Side-chain substitutions in a minibinder against a transglycosylase SLT domain-containing protein

A lysine in one of the target's helices lies at the heart of the site, where several residues of the starting binder meet it through packing and backbone hydrogen bonds. The target is a transglycosylase SLT domain-containing protein, and the binder has 88 residues. All structures and binding outcomes here come from computation, and none is measured.

Target sequence: MTTRLILALAGLALLTACAAPKTAPDEQPAMALVEHRIPLHPNETPELRQKINRWADHYQLPRGLVHRLAIRESTHRPWARNGPYYGLFQILPATARSMGFQGQPNDLLDADTNLQYALKYLKGAYMVSDGDWDSAIMWYAKGYYYEAKRKGMLVATGLRKG

Starting binder sequence: MEEVRKAYLKLLKSIDLEEFKKARKFMGSDLDLFMAKFNFGGEPSKEEFEKFFKKLNEFIEKFKEELSEEFLKEAKEFQEAFLKEVNE

The two are predicted to dock like this:
Amino acid sequence: MTTRLILALAGLALLTACAAPKTAPDEQPAMALVEHRIPLHPNETPELRQKINRWADHYQLPRGLVHRLAIRESTHRPWARNGPYYGLFQILPATARSMGFQGQPNDLLDADTNLQYALKYLKGAYMVSDGDWDSAIMWYAKGYYYEAKRKGMLVATGLRKG
Amino acid sequence: MEEVRKAYLKLLKSIDLEEFKKARKFMGSDLDLFMAKFNFGGEPSKEEFEKFFKKLNEFIEKFKEELSEEFLKEAKEFQEAFLKEVNE
Repeated sequence: MTTRLILALAGLALLTACAAPKTAPDEQPAMALVEHRIPLHPNETPELRQKINRWADHYQLPRGLVHRLAIRESTHRPWARNGPYYGLFQILPATARSMGFQGQPNDLLDADTNLQYALKYLKGAYMVSDGDWDSAIMWYAKGYYYEAKRKGMLVATGLRKG
Repeated sequence: MEEVRKAYLKLLKSIDLEEFKKARKFMGSDLDLFMAKFNFGGEPSKEEFEKFFKKLNEFIEKFKEELSEEFLKEAKEFQEAFLKEVNE
């Protein structure tokens, strides 16, 4: 019984291999799809994407949300400055300091530095938004202290020590 | 100040991101610095509130026909809540 099943499965395996000629030339369609799954955004480099995705994963934020915020705030430009706002996510130095930043404001033009502190702040916005992306982007832009207070989340978001 | 904070929160919820972007561009750092006081659990001074409302009313007057009725209502109620607080 097992020997006949093996021969039948071997025949089926050969048919599967032959019956998937599209997948034989495309035998790496998953790799090709991963490589083309999300085209780079304007101004985004492969290195910048890797940094963004790593920090998004670090804070357990959806990568899509983080990229959507980067589009809105700077169009993926770590060098962006607008008034008192710095870098990839256009963070105020005071906001970054509330998230633990201890450097100089211009250090926030470094992508990793900006990501480290801006995404910590976005995580809090995401939490008070109950995972709604539009609300998280709104709260990031407007500040969420009193929303966090209303929800009893000041400690959870890091806006107050527990 | 509890009613003032409640009115502030309602105002934030009433403005959409495109209206808010216009307000940031028009009011500049006066908006951002005023809101930063709230964003860290602080309280703007009476003078800071008065400066903010002057700029807010200028923004509203300039963009009145592009602003939602809900935002206009909440902006009025926020200013009224502040005036009630300082008068009593």

The lysine is target K142, flanked by W139 and Y146. Binder helix 1 lies along this stretch, helix 2 reaches target R72, M138 and Y85, and helix 3 spans target Y85, S98 and Y146. Each variant is built on and compared with the template, the best design up to that point. Substitutions always refer to the binder.

1. With K13N and E80Q, predicted affinity falls sharply. In the template, binder K13 in helix 1 packs against target W139 and forms a salt bridge with E147, although it also sits near the positive R150. Binder E80 in helix 5 has no lasting contact. The variant cannot be placed reliably on the target. Asparagine has neither the reach nor the charge of lysine, a plausible cause, though the two substitutions are not tested apart.

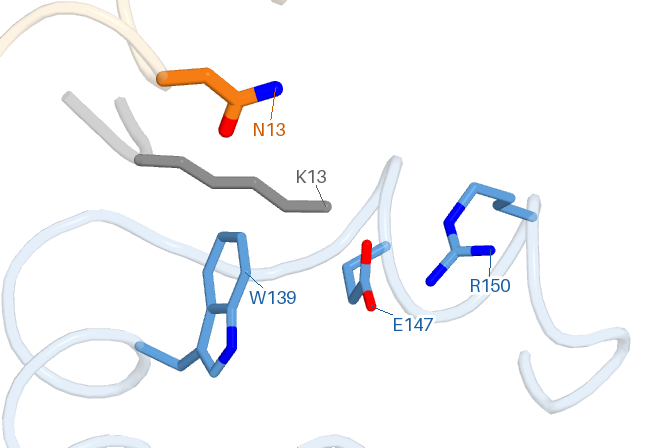
K13N near target W139, E147 and R150, with the old side chain in gray, the new one in orange and target residues in blue. These views use one predicted model apiece and draw its polar contacts as dashes; only those that persist from model to model count as bonds in the text.

2. The variant carrying L17P and F38L ranks far lower, and its binding mode is uncertain. Binder L17 in helix 2 normally rests against target R72 and M138, and F38 in helix 3 against Y146. Proline shortens the side chain and removes a backbone hydrogen-bond donor, so it may disturb both packing and helix. A contribution from F38L cannot be excluded.

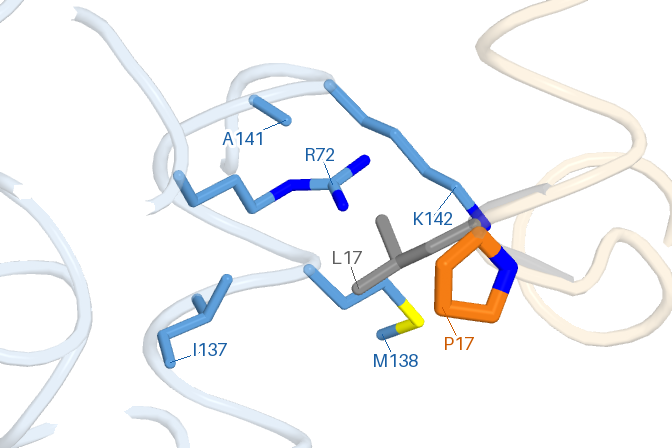
L17P, with the variant superimposed on the template's pose, beside target R72, I137, M138, A141 and K142.

3. L12Y with E18A is expected to give a much weaker binder. Binder L12 in helix 1 lies against target K142 and hydrogen-bonds to it through the backbone, while E18 in helix 2 only grazes R72. No dependable complex emerges. Tyrosine may be too bulky for this close approach, although losing an acid near the target arginine could also matter.

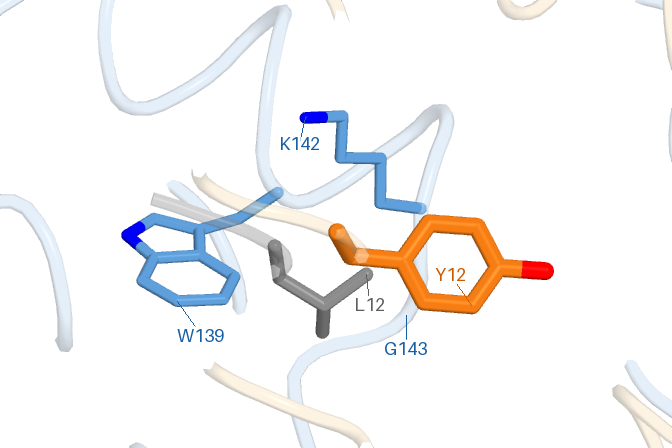
L12Y beside target W139, K142 and G143.

4. Combining L17F and R24Q lowers predicted affinity. Binder F17 keeps the leucine's contacts with target R72 and M138 and adds I137 and A141. Further along helix 2, Q24 hydrogen-bonds to target Y85 where arginine packed against it. Binder L12, however, loses its packing against K142. The larger ring may shift the binder, gaining local contact at the expense of the central fit.

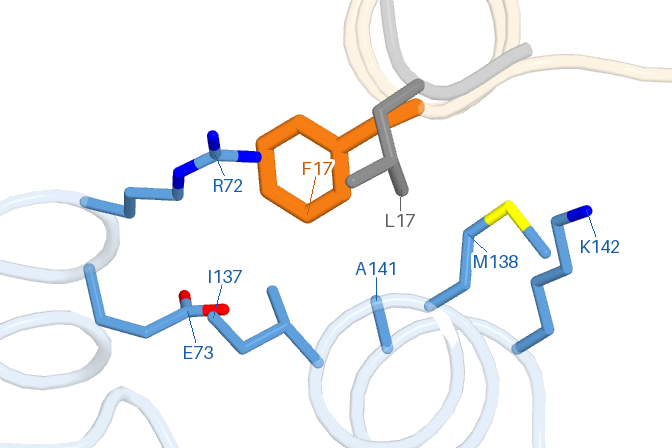
L17F among target R72, E73, I137, M138, A141 and K142.

5. Y8F paired with L17F ranks far below the template. Binder Y8 in helix 1 ordinarily leans on target Y146, and phenylalanine retains its ring but not its hydroxyl. The modelled arrangement is too uncertain to define new contacts. Both variants containing F17 rank lower, which casts suspicion on it without isolating its effect.

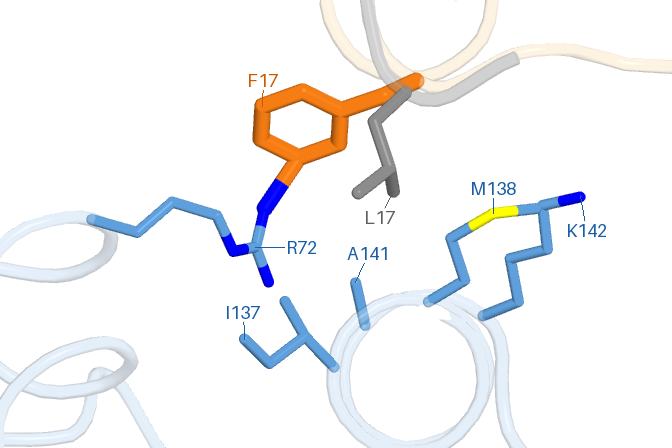
L17F with target R72, I137, M138, A141 and K142.

6. Predicted affinity falls with I15V and F40R. In the template, binder I15, in the loop after helix 1, makes a backbone hydrogen bond to target K142, and F40 in helix 3 covers A94, T95 and S98. The variant has no well-defined placement. Valine can make the same backbone bond, whereas arginine brings a long, charged chain to small, uncharged residues and is perhaps the likelier cause.

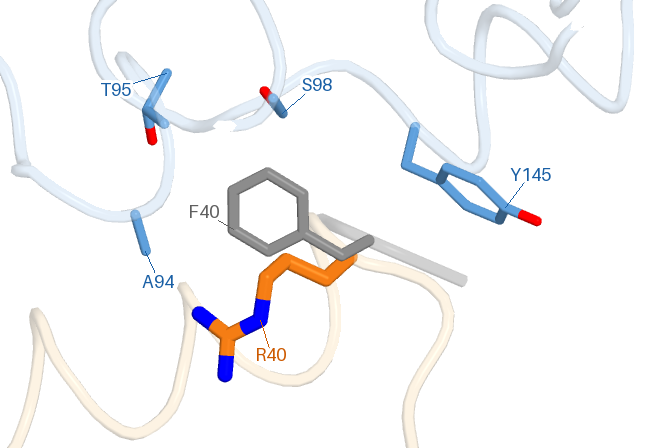
F40R near target A94, T95, S98 and Y145.

7. Y8E together with F38I is expected to weaken binding. Binder I38 still touches target Y146, but E8 gives up the tyrosine's contact with that ring and finds no stable partner. Binder M35 also loses its packing against K142, while R5 moves away from the like-charged K149. The pattern suggests that Y146 is better served by a ring at position 8 than by an acid.

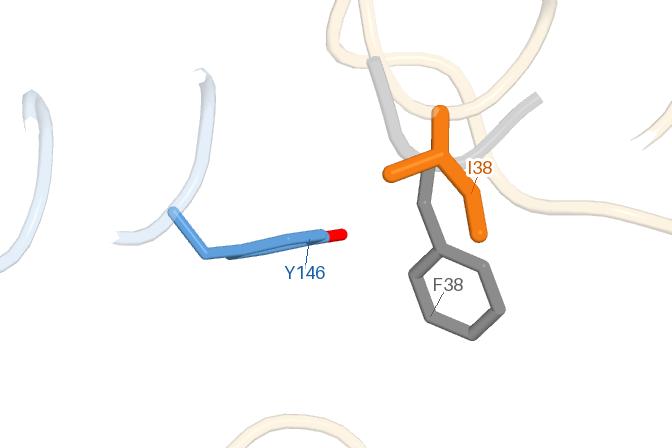
F38I beside target Y146.

8. With D32I and F38M, predicted affinity rises. In helix 3, binder D32 packs against and hydrogen-bonds to target Y85. Isoleucine forgoes that bond but touches both P84 and Y85, while M38 maintains contact with Y146. A nonpolar side chain plausibly suits the proline and tyrosine rings better than a carboxylate, which is costly to strip of water. The individual contributions are unresolved, and both substitutions enter the template.

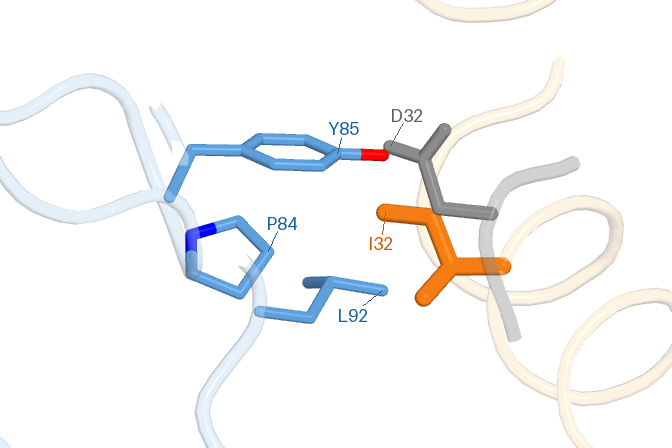
D32I near target P84, Y85 and L92.

9. The variant with R5E and K64R ranks far higher. Binder R5 in helix 1 lies against target Y146 but brings a positive charge close to K149. Glutamate keeps the packing and replaces that repulsion with a salt bridge. Position 64, in helix 4, has no persistent target contact with either side chain. The charge reversal is thus the likelier explanation, though it is not isolated. Both substitutions are carried forward.

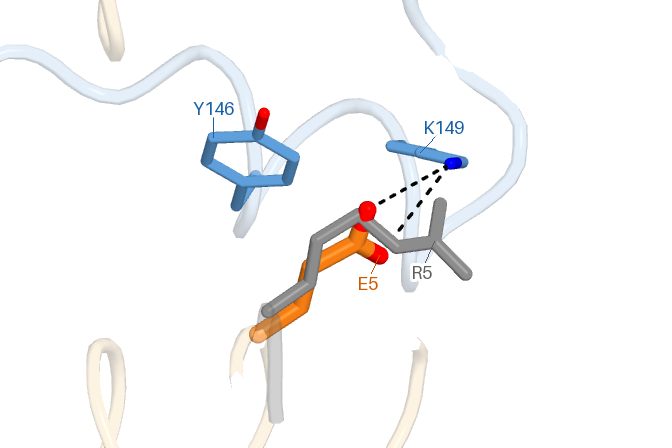
R5E beside target Y146 and K149.

10. I15A with L17Q lowers predicted affinity. The backbone hydrogen bond from binder position 15 to target K142 survives with alanine. Q17 gains a hydrogen bond to target R72 but loses the leucine's packing against R72 and M138. The polar contact may not repay the lost nonpolar one, and the smaller A15 may also support the loop less well.

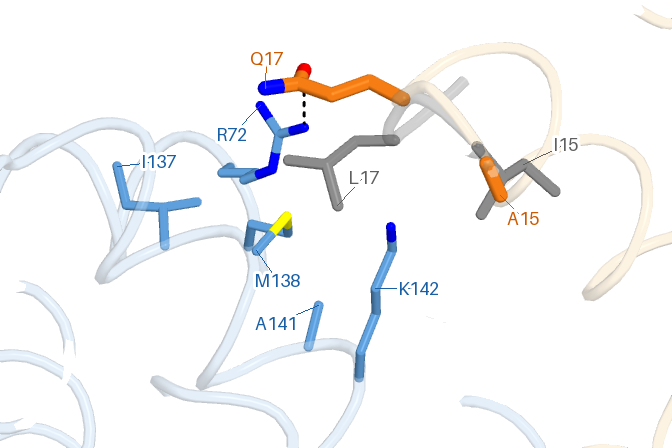
L17Q and I15A with target R72, I137, M138, A141 and K142.

11. F20W and R24Y together yield a binder expected to be weaker. Binder F20 in helix 2 contacts target A141 and K142, whereas W20 retains only K142. Y24 lies against target Y85, as arginine does. The larger indole may fit poorly beside A141, although the changed shape and lost charge at position 24 could contribute.

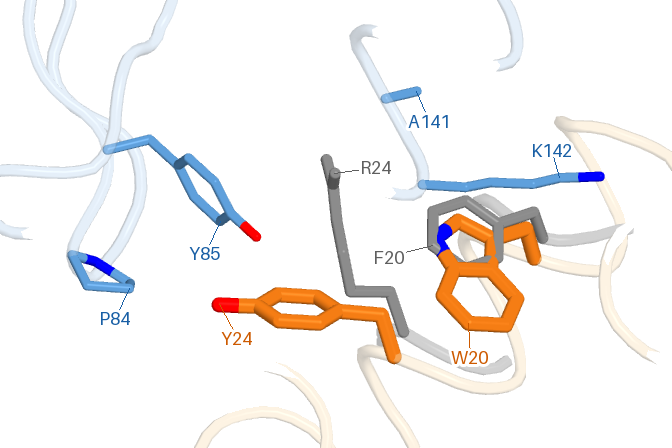
F20W and R24Y near target P84, Y85, A141 and K142.

12. M38V with E70D leaves predicted affinity essentially unchanged. Binder V38 touches target Y146, as methionine does, and position 70 in helix 5 stays clear of the interface. Position 38 therefore appears to tolerate nonpolar side chains of different sizes. Neither substitution is retained from this variant.

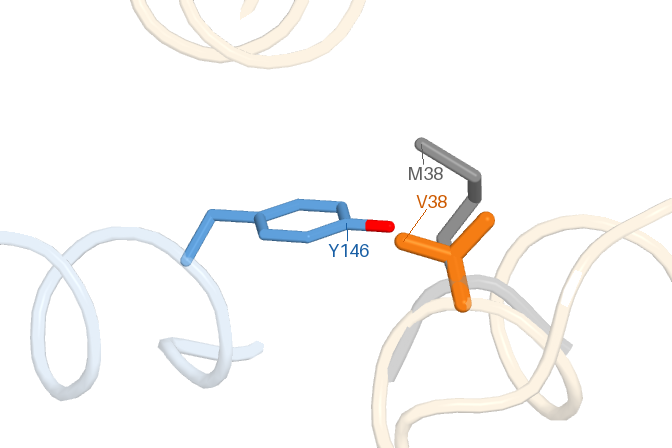
M38V beside target Y146.

13. Under E5R and I32D, which restore two starting residues, predicted affinity falls steeply. Binder R5 hydrogen-bonds to target Y146 but exchanges the K149 salt bridge for a like-charge approach. D32 regains its hydrogen bond to Y85 and still touches P84 and Y85, while binder L9 loses contact with target R150. Because M38 and R64 remain, the result supports the value of E5 and I32 as a pair. The restored hydrogen bonds evidently do not compensate.

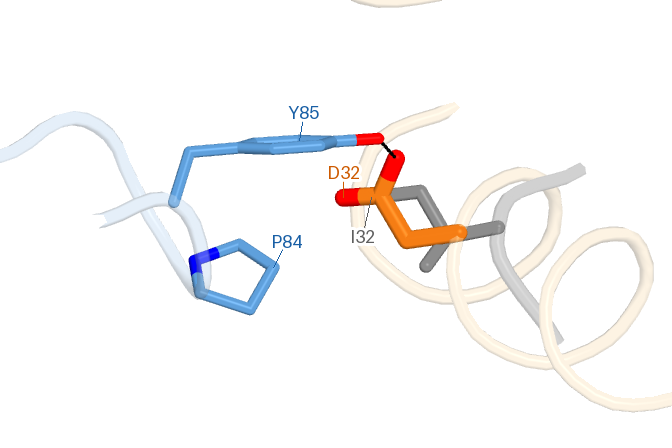
I32D beside target P84 and Y85.

14. The variant bearing R24V and G41N ranks lower. Binder V24 still meets target Y85. In the loop after helix 3, G41 brushes target Y145 and Y146, but N41 holds no contact. Binder N39 gains packing against Y145 as F40 loses it against A94. Replacing glycine may reshape the loop, though all three variants that replace R24 rank lower, each alongside another change.

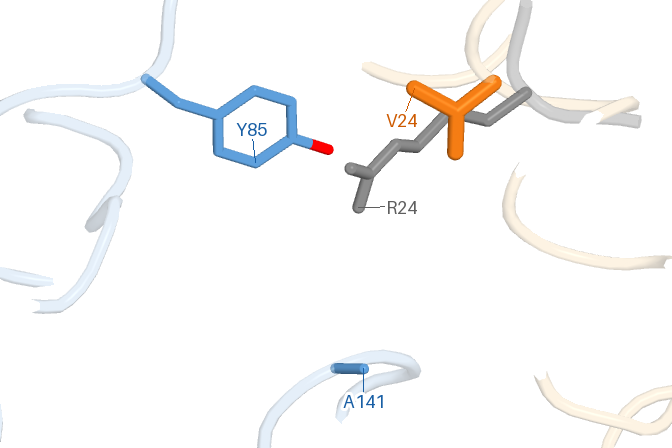
R24V near target Y85 and A141.

15. F40Q with E70D is expected to produce a stronger binder. Where binder F40 packs against target A94, T95 and S98, glutamine only skims A94, S98 and Y145. D70 remains off the interface. The near-neutral result of variant 12, which also contains E70D, points toward F40Q without establishing it. The contacts do not explain the gain, but this partly polar edge may accept a neutral amide more readily than a ring or an arginine. Both substitutions are kept.

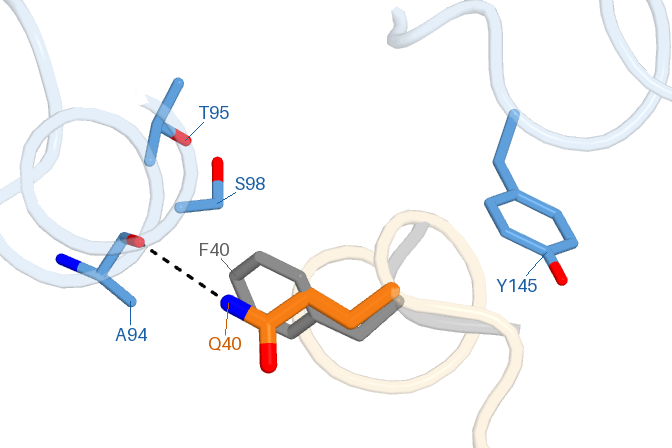
F40Q near target A94, T95, S98 and Y145.

Variant 15 is the best design overall. It carries R5E, D32I, F38M, F40Q, K64R and E70D, ranks far above the starting binder, and has a confidently modelled interface.

Final binder sequence: MEEVEKAYLKLLKSIDLEEFKKARKFMGSDLILFMAKMNQGGEPSKEEFEKFFKKLNEFIEKFREELSEDFLKEAKEFQEAFLKEVNE

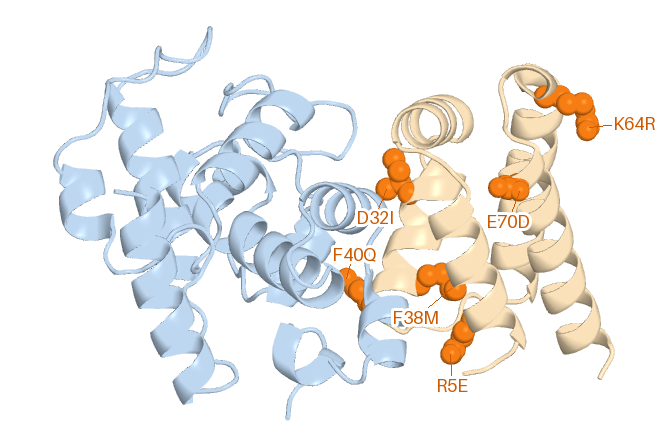
The final complex, with the target in pale blue, the binder in pale orange and side chains that differ from the start as orange spheres.

For this target, the predictions favor a close fit around K142. Binder L12, F20 and M35 pack against it, the backbones of L12 and I15 hydrogen-bond to it, and N39 bonds to its backbone. They also favor leucine at binder position 17 against target R72 and M138. Target Y146 is best met by binder Y8 and a nonpolar residue at 38, and target W139 by binder L9, L12 and K13.

Around this core, the preferred charges are an acid at binder position 5 facing target K149 and a lysine at 13 facing E147. The target patch of P84, Y85 and L92 suits isoleucine at binder position 32, with R24 alongside, while position 40 appears to suit a neutral polar side chain making light contact.

The predictions disfavor a positive charge near target K149 and trading nonpolar packing for a lone hydrogen bond. They also argue against larger aromatics at binder positions 12, 17 and 20, proline at 17, arginine at 40 and replacement of G41. Since every variant carries two substitutions, these preferences for single positions remain inferences.